Researcher: The surface this nanobody covers is a mostly helical patch on a PadR family transcriptional regulator from Bacillota.

The target sequence is: MNPQFKKGVLELCVLVLVKQKDQYGYELAQNLTNQIAIAEGSLYPLLRRMTKDQYLRTYTAKSSEGPPRKYYQLSDLGEKYMEELISEWNVFQGSVNNLIKEATEG

The starting nanobody is: QLQLVESGGGLVQAGGSMRLSCAASGSILHAKVGWHRQAPGKQRELVAAITITGTNYDDSVKGRFTISRDNTKNTVYLQMNSLKVEDTAVYYCARESLLFGNYYYWGQGTQVTVSS

In silico complex, binder last:
Amino acid sequence: MNPQFKKGVLELCVLVLVKQKDQYGYELAQNLTNQIAIAEGSLYPLLRRMTKDQYLRTYTAKSSEGPPRKYYQLSDLGEKYMEELISEWNVFQGSVNNLIKEATEG
Amino acid sequence: QLQLVESGGGLVQAGGSMRLSCAASGSILHAKVGWHRQAPGKQRELVAAITITGTNYDDSVKGRFTISRDNTKNTVYLQMNSLKVEDTAVYYCARESLLFGNYYYWGQGTQVTVSS
Repeated sequence: MNPQFKKGVLELCVLVLVKQKDQYGYELAQNLTNQIAIAEGSLYPLLRRMTKDQYLRTYTAKSSEGPPRKYYQLSDLGEKYMEELISEWNVFQGSVNNLIKEATEG
Repeated sequence: QLQLVESGGGLVQAGGSMRLSCAASGSILHAKVGWHRQAPGKQRELVAAITITGTNYDDSVKGRFTISRDNTKNTVYLQMNSLKVEDTAVYYCARESLLFGNYYYWGQGTQVTVSS
């Protein structure tokens, strides 16, 4: 899939993950790859952009293992953005599910 | 589905001013919203765009046109000053999908005619 075509979907995934807890980049990469395929090298540019757009904040703190890490935290603006992304996703998902139902139950 | 409705077009003399509006049926805050125009016999071209972080303009309109938005009304504006005959076109509002880049919701367009 062209990364530009799924940009907002990946943003939504990042936002919902950091809503659960603040995470550093490697941790986010692991949690994302457990759920969906992501293009190699696409996560860190995305995190940089989301931080510049103020959807995420960052801080440095000691992790449970290894050296201090840069953590990503959901901002108030990021939470509002996440809600809009969820709304748009639900409309899209509903439309696709209706088409699937028509093909498999008709 | 998101609907975009342009208004404010019409006939204006060269050197005059006009303000276009684009009313959206949903939120525009986090989306890239742009004004495009299509003159007779030409391809549609981006004129101005606004995102949460800023604005950008085609070189042909810099200093004359200003894009702005009112998020409480879900409306984007294009203030057009010092209009030239070359600005005559149908003007379209477009909002990029939040989920899928390079996919846009389009309005129906509003005609702007600049007479000499």

How do they meet?

Modeller: The binder's CDR1 lies against target Y55, L77, Y81 and E84. Its CDR3 covers nonpolar target residues, including F5, V9, W89 and F92, and the acidic E88. Numbering is sequential along each chain and follows no antibody scheme. All structures here are computed, and each effect reflects how a predicted interface scores, with nothing measured. Each round modifies the best design so far, called the reference.

Researcher: What does T53->R/L99->Q do in the first round?

Modeller: Binder T53 has no stable contact, while L99 rests against target V9, E88 and W89 and shares a backbone hydrogen bond with G8. The predicted effect is negative. No reliable binding geometry emerges, so contacts cannot explain the result. Polar glutamine may suit that site poorly, but either mutation could be responsible.

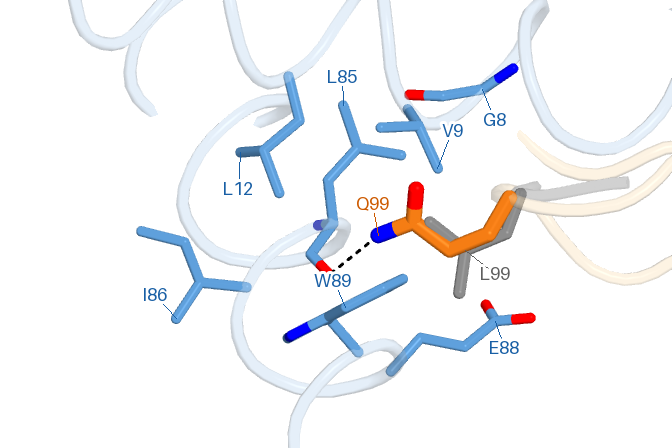
Binder L99->Q near target G8, V9, E88 and W89, with the old side chain gray, the new one orange and target residues blue. Only one of the repeated predictions is pictured each time, with dashes for its possible hydrogen bonds; the text goes by what most predictions agree on, which may be fewer bonds.

Researcher: And L98->K?

Modeller: Binder L98 lies against target Y81, E84 and E88. The variant scores below the reference, and its placement is uncertain. Even beside two glutamates, a branched nonpolar side chain may fit better than a positive charge.

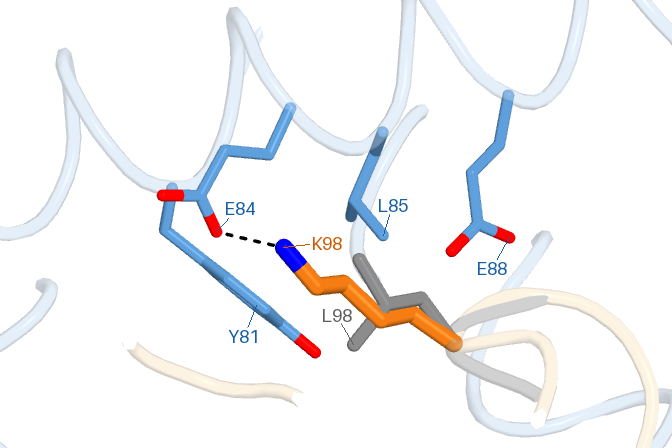
Binder L98->K with target Y81, E84, L85 and E88.

Researcher: What about S27->R/F100->K?

Modeller: Binder S27 hydrogen-bonds to target E84, and F100 sits among target F5, V9 and F92. This pair has a negative predicted effect, with no dependable model of the new contacts. Putting lysine in a hydrophobic cluster is a plausible cost, though losing the serine may also matter.

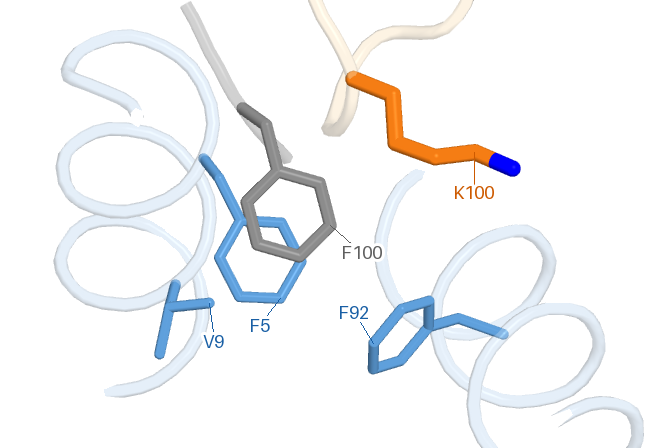
Binder F100->K with target F5, V9 and F92.

Researcher: How does H30->F fare?

Modeller: Binder H30 hydrogen-bonds to target Y55 and lies against Y55, L77 and Y81. The mutation scores far above the starting design and gives the new reference. F30 gives up the hydrogen bond, keeps those neighbours and also reaches target K80 and E84. A larger, nonpolar ring probably fits better among the tyrosines, the leucine and the carbon stems of the charged side chains.

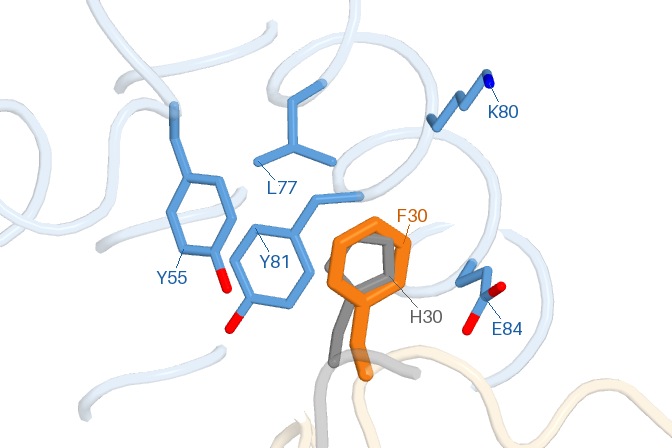
Binder H30->F with target Y55, L77, K80, Y81 and E84.

Researcher: With F30 in place, what does L99->K do?

Modeller: Binder L99 still touches target V9, E88 and W89, with its backbone bonded to G8. The predicted effect is negative. K99 shifts to target Q4, G8 and L85, hydrogen-bonds to Q4 and E88, and forms a salt bridge with E11, but comes near the positive K7. Binder F100 also loses target F92. The new polar bonds apparently do not repay the lost hydrophobic packing.

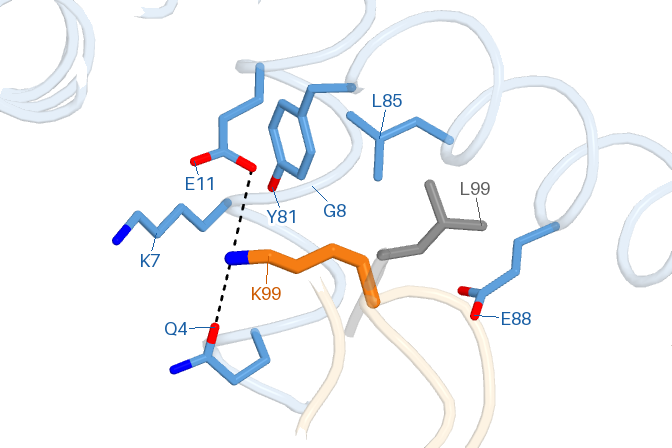
Binder L99->K with target Q4, K7, G8, E11, L85 and E88.

Researcher: And L29->E/F30->Y?

Modeller: Binder L29 only grazes target E84, while F30 occupies the site lined by target Y55, L77, K80, Y81 and E84. Together these mutations score below the reference. Y30 keeps the same neighbours and E29 has no lasting contact, so the contacts explain little. Burying a hydroxyl or adding an acid near target E84 could each be costly.

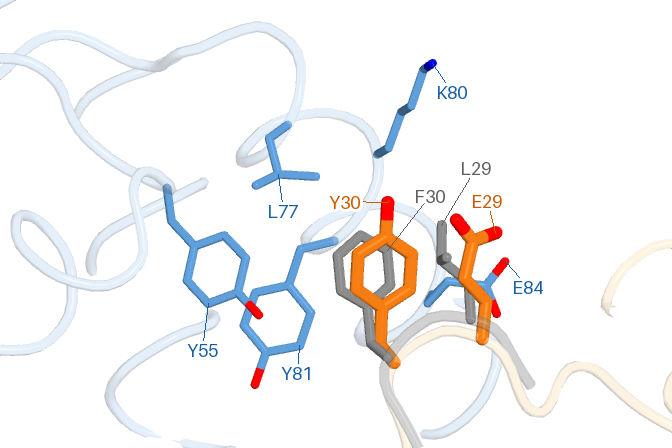
Binder L29->E/F30->Y with target Y55, L77, K80, Y81 and E84.

Researcher: What happens with L99->A/F100->L?

Modeller: In the reference, binder L99 meets target G8, V9, E88 and W89, and F100 meets target V9 and F92. The predicted effect is strongly negative. A99 merely brushes its surroundings and no longer reaches W89, while L100 touches target F5 and F92. Shrinking both side chains probably leaves this hydrophobic surface underfilled.

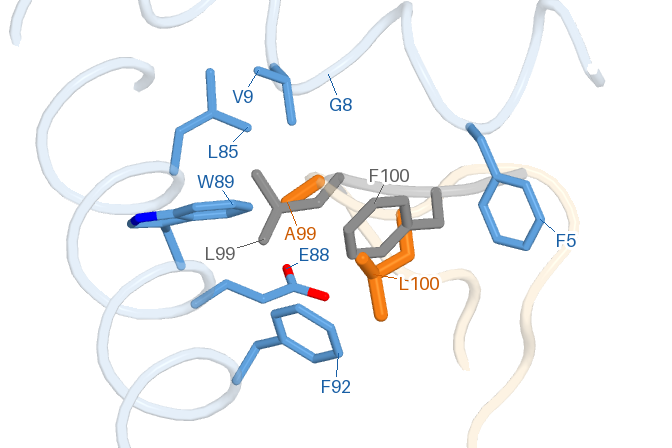
Binder L99->A/F100->L with target F5, V9, W89 and F92.

Researcher: How about F30->V/Y104->A?

Modeller: Binder F30 spans its site from target Y55 to E84, whereas Y104 has no consistent partner. The result scores below the reference. V30 retains target L77, K80, Y81 and E84 but loses Y55, and the hydrogen bonds from binder S27 to E84 and binder L99 to G8 disappear. Valine may be too short, although this round does not isolate it.

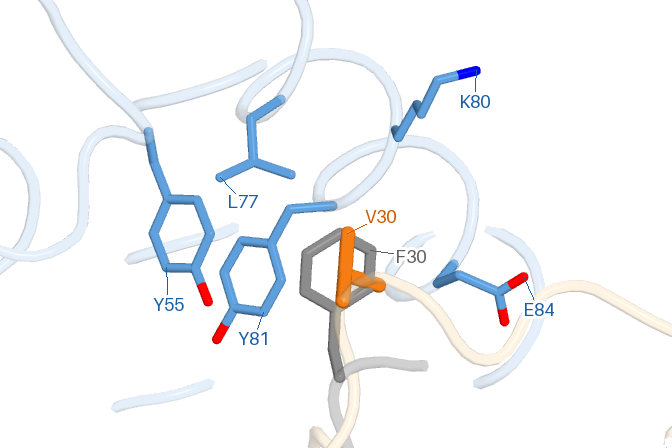
Binder F30->V with target Y55, L77, K80, Y81 and E84.

Researcher: What does L29->A do?

Modeller: Binder L29 makes only glancing contact with target E84. The predicted effect is neutral, and the reference keeps leucine. Alanine brushes the same residue, suggesting that the larger side chain contributes little.

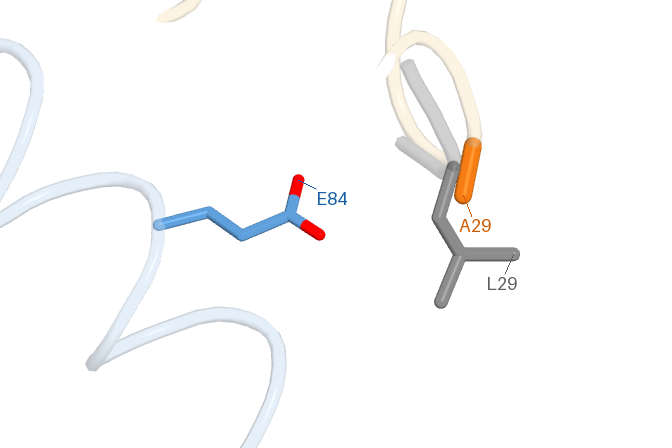
Binder L29->A with target E84.

Researcher: And I52->R/G101->K?

Modeller: Binder I52, in CDR2, has no stable contact, and G101 in this reference shares a backbone hydrogen bond with target F5. The pair scores above the reference, and both mutations carry forward. R52 hydrogen-bonds to the backbone of target D53. K101 preserves the F5 bond and lies along target Q4 and K7. The long side chains seem to extend the interface, though neither can be credited alone.

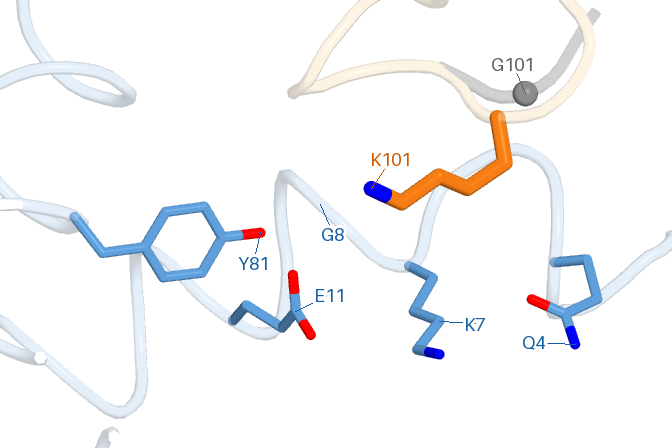
Binder G101->K with target Q4, K7, G8, E11 and Y81.

Researcher: What comes of R95->Y/Y105->N?

Modeller: Both binder residues engage target E88, R95 through a salt bridge and Y105 through a hydrogen bond. Here the predicted effect is negative. Y95 hydrogen-bonds to E88, but N105 has no lasting contact, and binder L98 loses its packing against E88. A neutral hydroxyl is probably an incomplete substitute for arginine's charge.

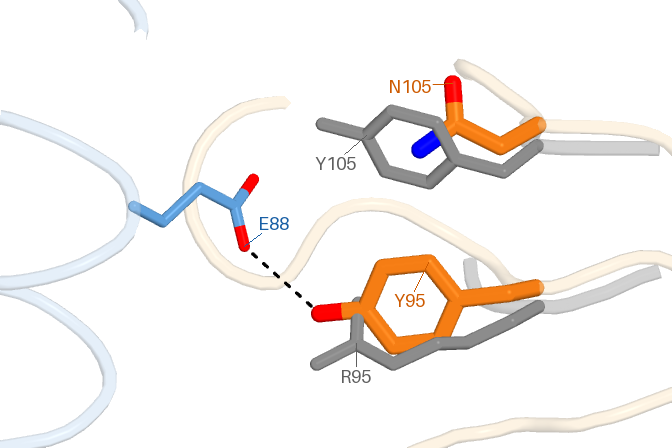
Binder R95->Y/Y105->N with target E88.

Researcher: How does R52->W/L98->W fare?

Modeller: Binder R52 bonds to the backbone of target D53. L98 rests against target E84 and E88, with a backbone hydrogen bond to the latter. This variant scores far below the reference and cannot be placed reliably. Tryptophan might crowd the target helix at binder position 98, or the D53 bond might be missed, but there are no trustworthy contacts to check.

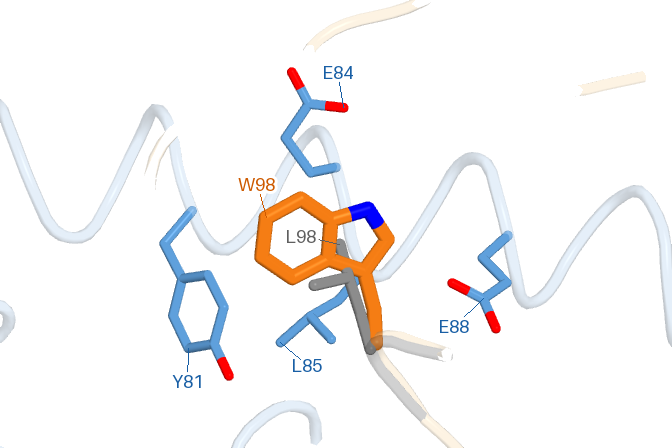
Binder L98->W with target Y81, E84, L85 and E88.

Researcher: And L29->R?

Modeller: Binder L29 still just skims target E84. The variant scores about level with the reference, which stays unchanged. R29 lightly touches target L77, K80 and E84 without a salt bridge, and binder Y105 loses its bond to target E88. As with alanine, the position looks peripheral.

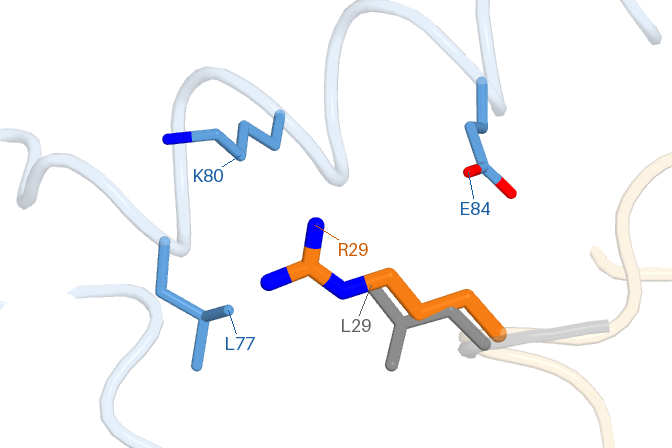
Binder L29->R with target L77, K80 and E84.

Researcher: What about N102->E/Y104->A?

Modeller: Neither binder residue has a consistent target contact beforehand. The predicted effect is positive, so both mutations enter the reference. E102 hydrogen-bonds to target N2 and lies against F5, while A104 remains unengaged. Binder L98 and K101 gain contacts with target Y81, but binder F100, K101 and Y105 lose their links to target V9, F5 and E88, respectively. The reach of E102 is a plausible cause, though removing the tyrosine could also help the loop settle.

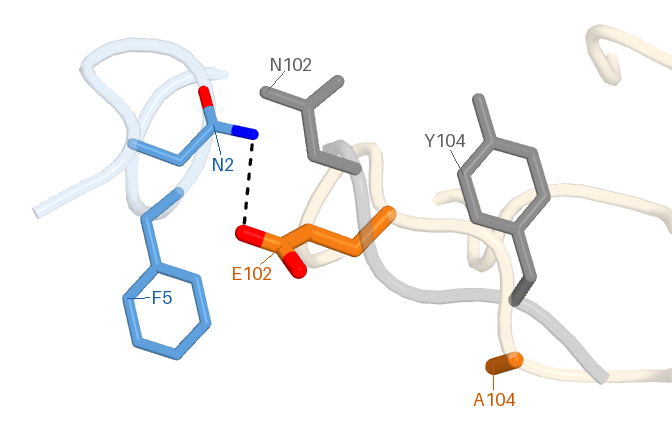
Binder N102->E/Y104->A with target N2 and F5.

Researcher: What does S97->E/L98->K do?

Modeller: Binder S97 grazes target E88. L98 now nestles among target Y81, E84, L85 and E88, keeping its backbone hydrogen bond. The pair has a large negative predicted effect. K98 forms salt bridges with E84 and E88 but loses Y81, and E97 puts a negative charge near E88. Repulsion may contribute, but lysine alone also scored below the starting design, suggesting that salt bridges do not replace leucine's fit.

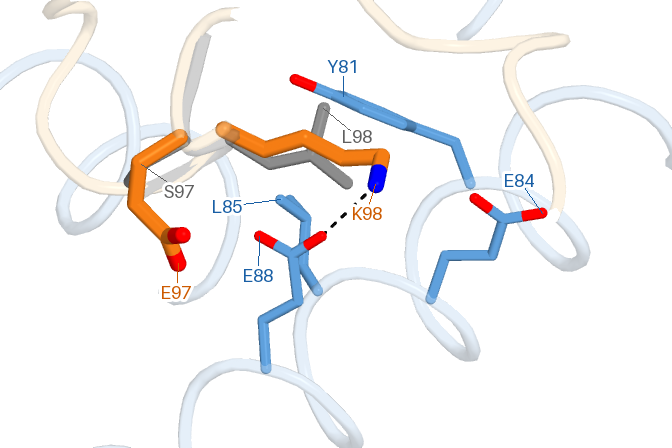
Binder S97->E/L98->K with target Y81, E84, L85 and E88.

Researcher: And S97->R/L98->A?

Modeller: Again, binder S97 starts at the edge of target E88, with L98 against target Y81, E84, L85 and E88. The design scores far below the reference. R97 hardly engages E88, and A98 keeps the backbone bond but packs only against E84. Binder R95 switches its salt bridge from target E88 to E84, and binder S27 and L99 lose hydrogen bonds. Leucine's bulk may help hold the surrounding contacts in register.

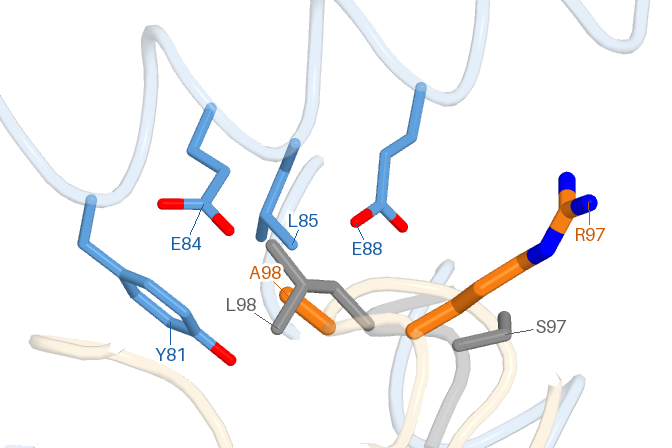
Binder S97->R/L98->A with target Y81, E84, L85 and E88.

Researcher: How about R95->F?

Modeller: Binder R95 forms a salt bridge with target E88. Replacing it has a negative predicted effect. F95 finds no stable partner, and binder L98 stops packing against E88. Together with the earlier tyrosine variant, this suggests that the position benefits from a positive charge that can reach the glutamate.

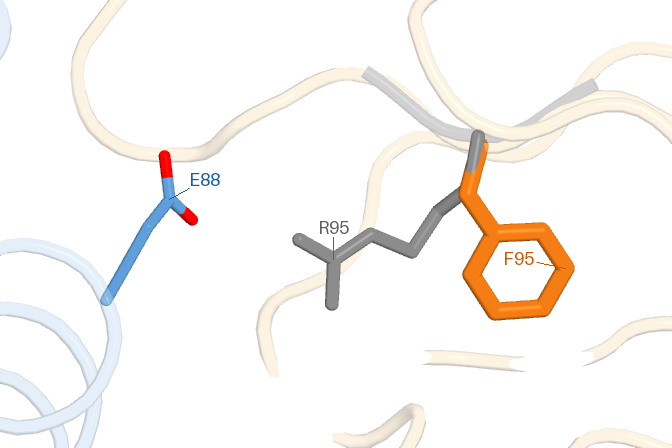
Binder R95->F with target E88.

Researcher: Which design comes out best overall?

Modeller: The one carrying H30->F/I52->R/G101->K/N102->E/Y104->A. It scores far above the start, and its interface is predicted with confidence.

Its sequence is: QLQLVESGGGLVQAGGSMRLSCAASGSILFAKVGWHRQAPGKQRELVAAITRTGTNYDDSVKGRFTISRDNTKNTVYLQMNSLKVEDTAVYYCARESLLFKEYAYWGQGTQVTVSS

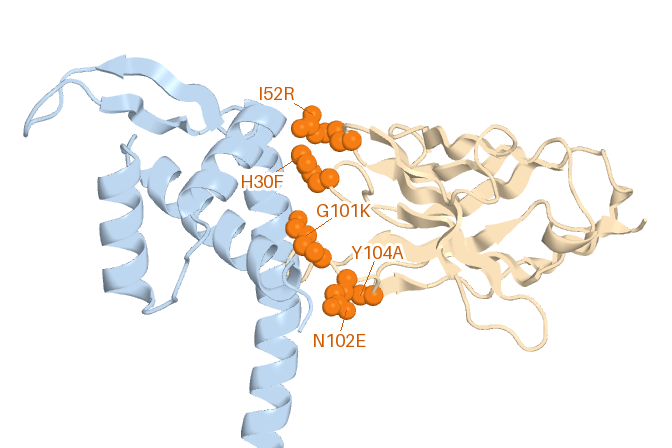
The whole final complex, with the target pale blue, the binder pale orange and side chains that differ from the start as orange spheres.

Researcher: What does this target want from a binder?

Modeller: The predictions favor a hydrophobic core with polar contacts around it. Binder position 30 prefers a nonpolar aromatic ring against target Y55, L77 and Y81, and phenylalanine there is the only gain traced to a single mutation. In CDR3, they favor L98 against target Y81 and L85, L99 against target V9 and W89, and F100 against target F5 and F92, with binder R95 balancing the charge of target E88.

At the edges, binder S27 bonds to target E84, and long polar side chains extend the modelled interface: R52 reaches the backbone of target D53, K101 pairs with target E11 and Y81, and E102 reaches target N2. Support for these comes only from paired mutations. Binder position 29 tolerates alanine or arginine.

The predictions argue against lysine at binder position 98 or 99, even where it gains salt bridges, and against an aromatic replacement for R95. With less certainty about which mutation is responsible, they also disfavor shrinking the core side chains, making them more polar, putting tryptophan at 98, or placing an acid beside target E88.